# Exploring a minibinder for a Rotaria NHL repeat protein

We begin with a 78-residue minibinder lying against an NHL repeat-containing protein from Rotaria, possibly just one domain of it. Nothing here has been made or assayed, so every structure and binding effect is a prediction.

Target: MKWDKGAKQGTVVAGGQGDGNALTQLSYPEGLFVDTLGTLYVTELGNHRVTRWPKGAKEGTVTLGGNGPGQDANQLNWPRGLSFDRNGNLYVVDSNNHRVQRFSRE

Starting binder: EFRPKVFDLSNFLLDDDDDDDDDDYRFFAIFGDPSNGRVYLFIYTSTNVFAVVFDGDDAEIFPVPKDKTLEEVIEELQ

Backbone model:
Amino acid sequence: MKWDKGAKQGTVVAGGQGDGNALTQLSYPEGLFVDTLGTLYVTELGNHRVTRWPKGAKEGTVTLGGNGPGQDANQLNWPRGLSFDRNGNLYVVDSNNHRVQRFSRE
Amino acid sequence: EFRPKVFDLSNFLLDDDDDDDDDDYRFFAIFGDPSNGRVYLFIYTSTNVFAVVFDGDDAEIFPVPKDKTLEEVIEELQ
């Protein structure tokens, strides 16, 4: 049982063991969410984006942001945390923009 | 897909009494409550704690005593 090592999904989700540990050390608790399918969502503070990592994926995809820091709808600035509500809407704490954004599916 | 809903928190995150505190420390804890469908955001500043409750399109913000646990605050917000 490996509940304290699963920063992303109970297996090493970063490329290689050292990177997995570094990612675990660098991931803030409010910047990581695992859904019921095992998909990992990560806020990347310095990259101003949210990435999505399906269970077993070797590469993530940018779900939100990644267009530089800013206040446009497709930008984030220092996203610190994320969560879903029970309807599947994604809340992102867009901390340096002093806002929370909620993204609805579709 | 569409434009996100934006909840503006600048009134609580832009404390302008920090004339020399560029490194003001802020913690954010955000999580959902599946029993009622709300999302809770706790904002920890150097001087205050705020709870934000997201319920549908509504957001309400409450100051929180620093000596309360998250569980105690959530019970009071029920």

The binder's first strand and the following loop pair, backbone to backbone, with target H98, V100 and R102. Its second strand lays F28 and I30 across target R80 to S83 and V93. Binder V39 and F54 rest on target Y91, and binder D57 forms a salt bridge with target R102. Each round mutates the best design so far, the parent.

## Round 1: N to A at position 36, V to L at 39, L to F at 41

Given these mutations, the variant is expected to fall short of the parent in binding. A36 loses a faint contact, L39 leaves target D85, and F41 settles on target Y91 and V93. The binder shifts, loosening its second strand, perhaps because the enlarged third-strand residues crowd it.

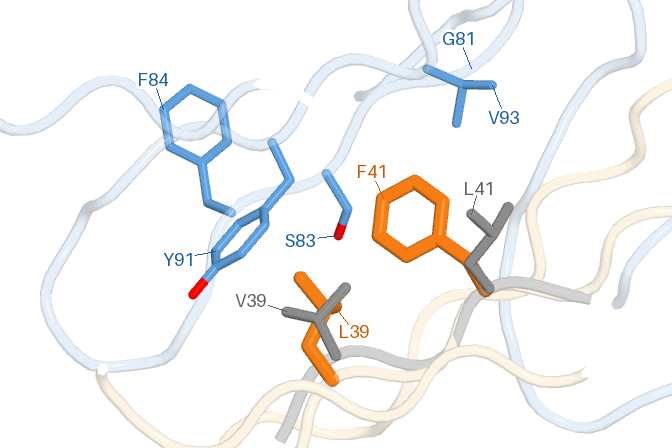
V to L at 39 and L to F at 41 near target Y91 and V93, with old side chains gray, new ones orange and the target blue. Here and below, any dashes link polar atoms that lie close in one sampled model; the description keeps to bonds found in a majority of the models.

## Round 2: L to M at position 14, G to V at 37, V to I at 39

For this variant, we'd expect binding on par with the parent's. Loop residue M14 reaches target H98, V37 only grazes the surface, and I39 keeps valine's hold on target D85 and Y91. Position 39 seems to accept either branched side chain.

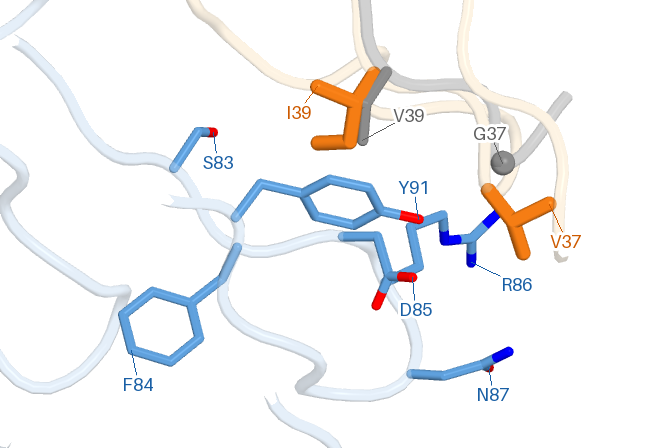
V to I at 39 and G to V at 37, beside target D85, R86 and Y91.

## Round 3: F to L at position 2, L to F at 13, F to L at 31

My guess, from the modelling, is that these leave binding unchanged. L2 finds target F103, F13 sits on target H98 as leucine did, and L31 stays peripheral. Trading among greasy side chains apparently matters little here.

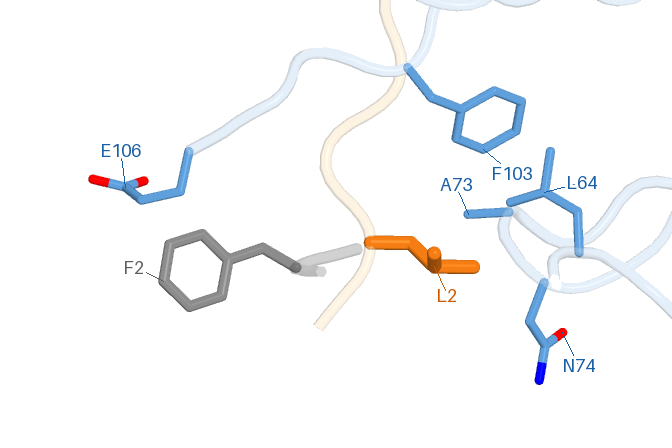
F to L at 2, near target L64 and F103.

## Round 4: F to M at position 7, D to E at 8, L to F at 14

With these, the variant is expected to fall far short of the parent in binding. M7 keeps the first strand's backbone bond to target V100 but loses the side-chain packing. E8 remains marginal, and F14 gains target H98. I suspect the missing ring at 7, though it isn't tested alone.

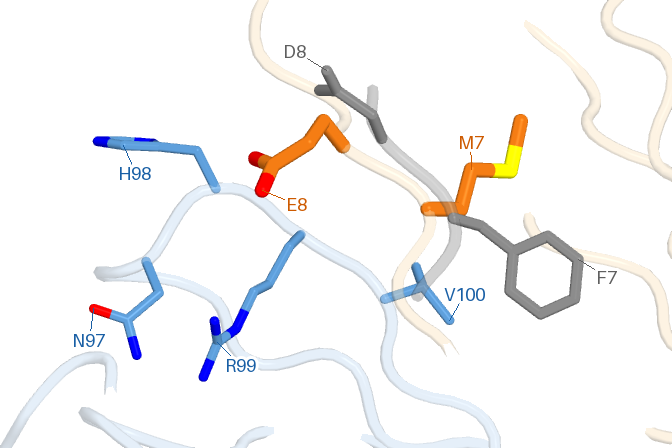
F to M at 7 and D to E at 8, along target N97 to V100.

## Round 5: E to K at position 1, F to H at 7, D to F at 57

Here we'd expect much weaker binding than the parent's. No reliable complex emerges, so we can only consider what is removed. E1 hardly touched the target, but F7 covered target V100, and D57 supplied the charge opposite target R102. Either loss could matter.

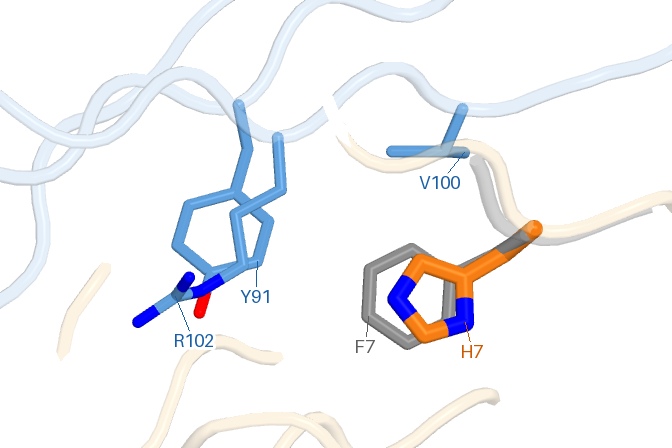
F to H at 7, with target Y91, V100 and R102.

## Round 6: L to N at position 9, L to T at 41

The computed verdict is that this pair greatly weakens binding. The binder can't be placed with confidence. L9 lay against target R99, while L41 skimmed target V93 and V100. Polar replacements may strip away hydrophobic cover or unsettle the binder's fold.

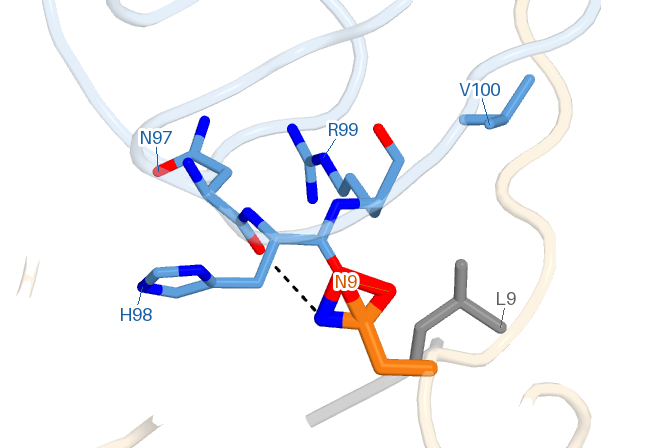
L to N at 9, beside target H98 and R99.

## Round 7: N to R at position 36, F to R at 54

Given two new arginines, the variant is expected to trail the parent badly in binding. Its placement is uncertain. N36 merely brushed target R86, whereas fourth-strand F54 covered target Y91 and V100. Positive charge plausibly suits neither that hydrophobic patch nor the target's nearby arginines.

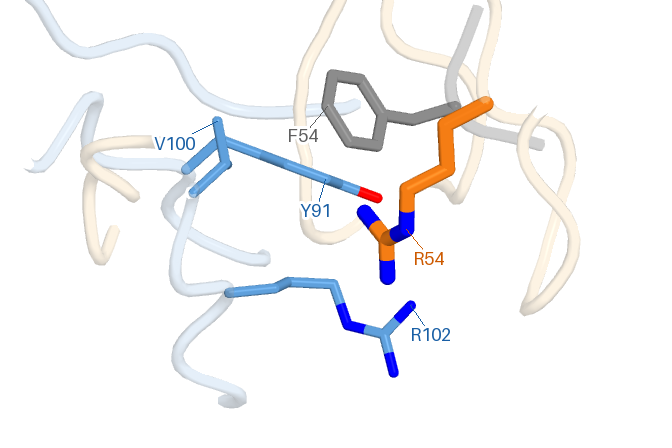
F to R at 54, with target Y91, V100 and R102.

## Round 8: F to L at position 2, T to K at 47

For this pair, we'd expect binding to match the parent's. L2 only grazes target L64 and F103, where phenylalanine had no steady hold. Loop position 47 stays off the interface, so little changes.

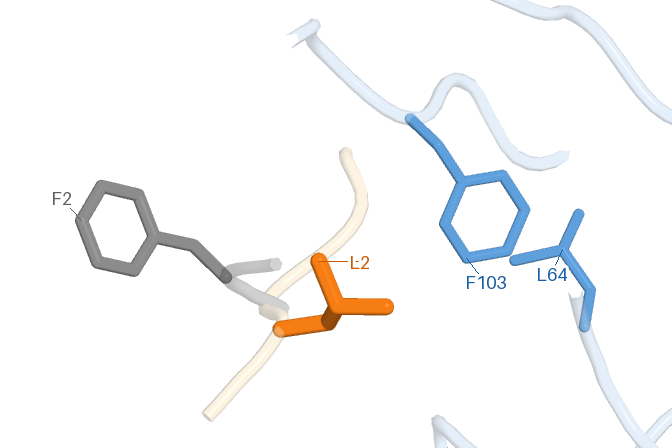
F to L at 2, beside target L64 and F103.

## Round 9: P to V at position 4, F to N at 7, F to Y at 28

My prediction is that these weaken binding sharply. V4 and Y28 keep their predecessors' partners, but the small, polar N7 loses both packing and backbone pairing with target V100. The binder shifts, and L9's bond to target H98 breaks. Suspicion again falls on position 7.

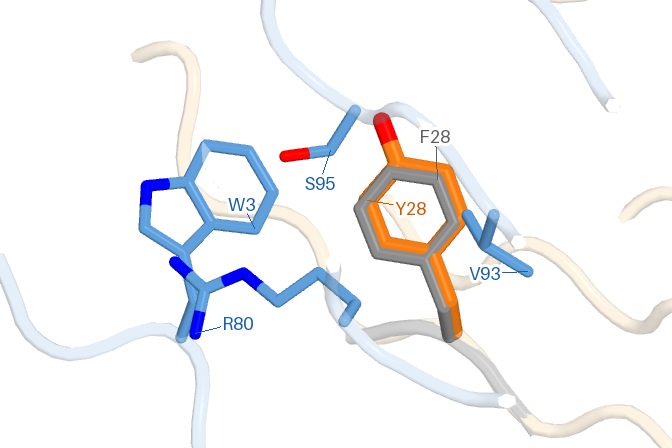
F to Y at 28, against target R80, V93 and S95.

## Round 10: V to T at position 6, D to A at 23, F to R at 31

Given these, the variant is expected to surpass the parent in binding. Threonine keeps valine's shape and its contact with target R99, while adding packing and a hydrogen bond to target Q101. A23 is off the interface, and R31 only brushes target S83. The hydroxyl is a likely contributor, and all three mutations enter the new parent.

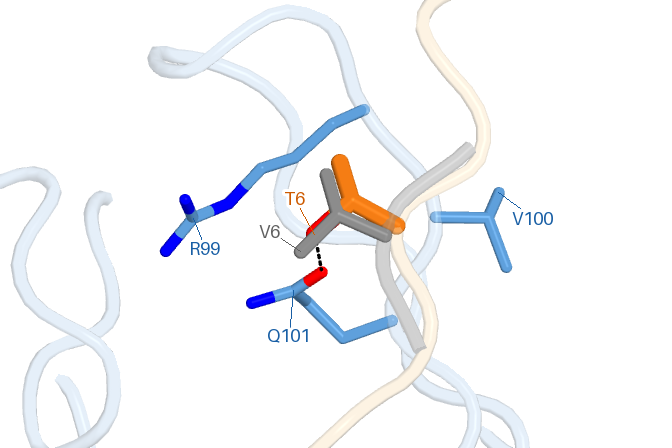
V to T at 6, beside target R99 and Q101.

## Round 11: K to R at position 5, F to M at 7

For this variant, we'd expect far weaker binding than the parent's. No trustworthy arrangement appears. K5 paired with and leaned on target R102, and arginine preserves its charge, so losing F7's ring from target V100 seems the likelier cause.

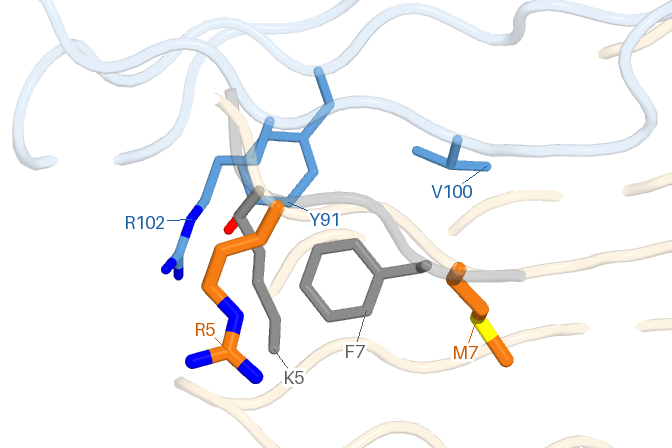
K to R at 5 and F to M at 7, near target V100 and R102.

## Round 12: T to V at position 6, R to Y at 31, F to Y at 54

My reading of the prediction is that these weaken binding. V6 gives up target Q101, Y31 stays marginal, and Y54 keeps target Y91 but leaves V100. This fits a useful hydroxyl at 6, although position 54 may share the blame.

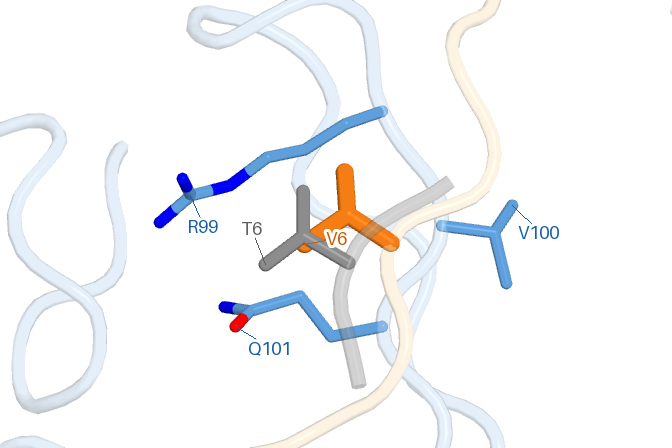
T to V at 6, along target R99 to Q101.

## Round 13: F to K at position 7, F to L at 28, D to G at 57

With these, the variant is expected to bind far less well than the parent. It has no dependable placement. Gone together are the ring on target V100, the ring spanning target R80, V93 and S95, and the acid facing target R102. We can't separate their effects.

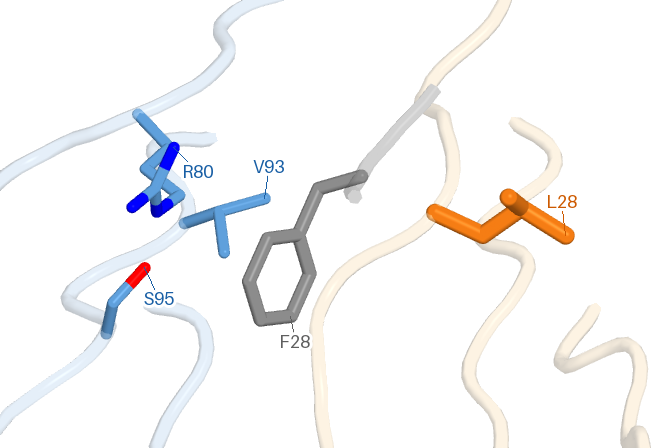
F to L at 28, with target R80, V93 and S95.

## Round 14: F to L at position 2, L to F at 9, G to W at 32

Here we'd expect weaker binding than the parent's. L2 trades target L64 and F103 for R105, and F9 adds target V100. W32 lands on target F84 and D85 but loses glycine's backbone bond to target S83, while binder S10's bond to target H98 also breaks. Added bulk seems a poor exchange for those bonds.

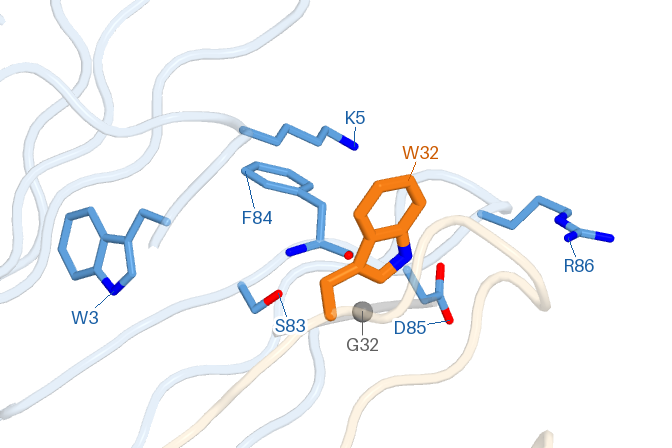
G to W at 32, near target S83, F84 and D85.

## Round 15: A to G at position 29, G to S at 32

My guess from the computed result is that binding stays level. Position 29 still makes no steady contact. S32 replaces the bond to target S83 with one to target F84's backbone, and binder F27 takes over target V93 from F28. The exchanges appear to balance.

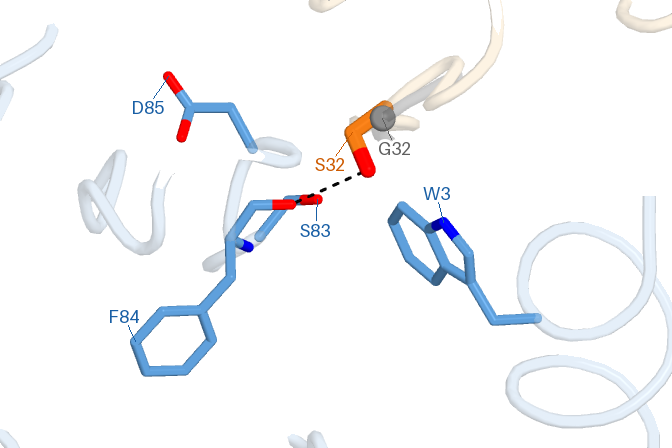
G to S at 32, beside target S83 and F84.

## Round 16: I to M at position 30, D to W at 33

Given this pair, the variant is expected to bind less well than the parent. M30 keeps isoleucine's partners and adds target Y91, W33 finds no steady partner, and binder T6 packs less against target Q101. The contacts don't clearly explain the decline.

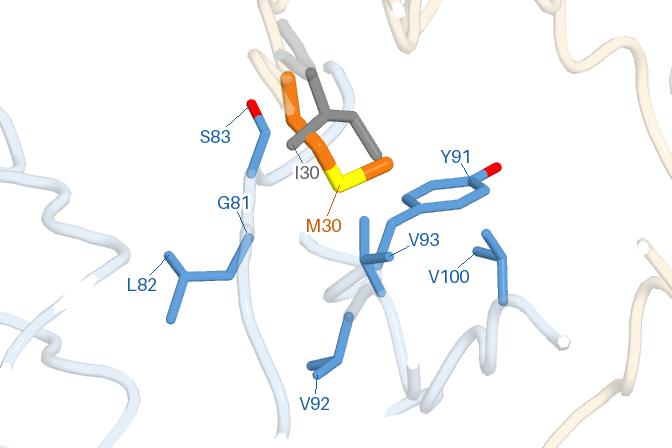
I to M at 30, over target G81 to S83, Y91 and V93.

## Round 17: K to E at position 5, S to E at 10, F to V at 54

For this variant, we'd expect much weaker binding than the parent's. E5 gains a salt bridge to target R102 and a hydrogen bond to target S104. However, E10 lets go of target H98, the smaller V54 leaves target V100, and the binder shifts, breaking T6's bond to target Q101. Those losses apparently outweigh the favorable charge.

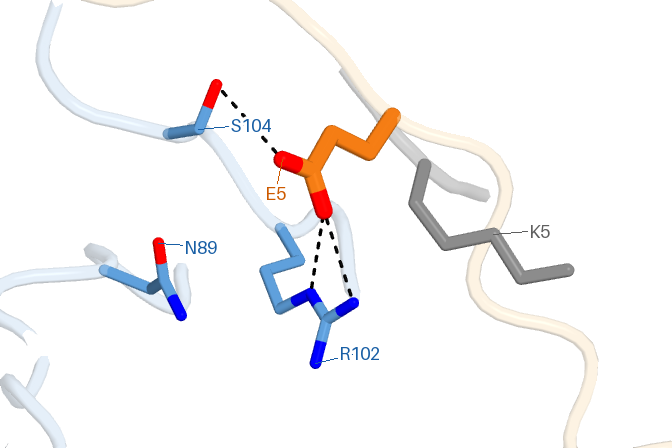
K to E at 5, with target R102 and S104.

## Round 18: E to S at position 1, P to T at 4

My prediction is that these strengthen binding. S1 lightly touches the target's tail, and T4 keeps target F103 while releasing A73 and Q101. Binder R3 now pairs with target S104's backbone, F2 reaches target R105, and F7 adds target Y91. Removing proline plausibly lets the strand pairing extend, though neither mutation is isolated. Both are kept.

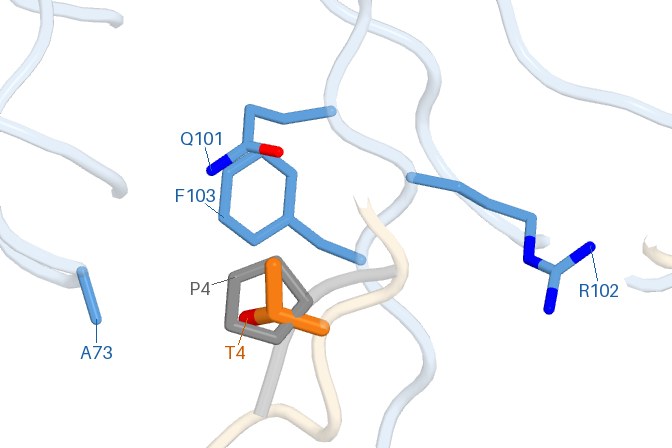
P to T at 4, near target Q101 and F103.

## What this target wants

The best design combines the mutations of rounds 10 and 18, and is predicted to bind far better than the start.

Final binder: SFRTKTFDLSNFLLDDDDDDDDADYRFFAIRGDPSNGRVYLFIYTSTNVFAVVFDGDDAEIFPVPKDKTLEEVIEELQ

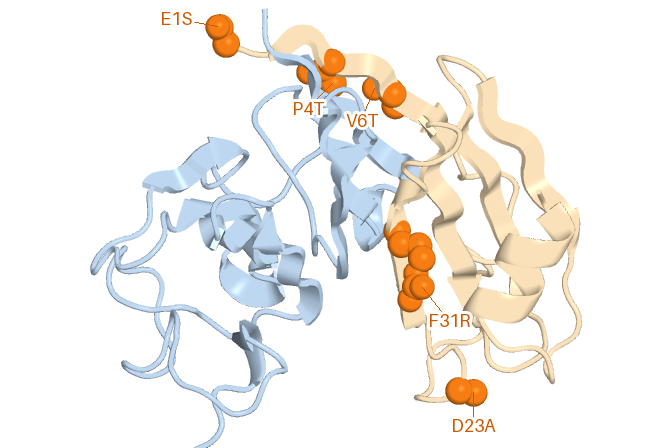
The whole final complex, with the target pale blue, the binder pale orange and side chains that differ from the start as orange spheres.

The predictions favor a binder whose first strand and following loop pair along target H98 to S104, with threonine rather than proline at 4 and a small hydrogen-bonding side chain at 6 facing target Q101. They favor phenylalanine at 7 and 54 over target Y91 and V100. Every variant replacing either loses ground, though always with other mutations present.

The modelled interface also rests on an aromatic at 28, branched hydrophobic residues at 30 and 39, a small residue at 32, and an acid at 57 opposite target R102. The predictions discourage polar or charged residues in the hydrophobic patch, and extra bulk or new salt bridges that come at the cost of backbone pairing.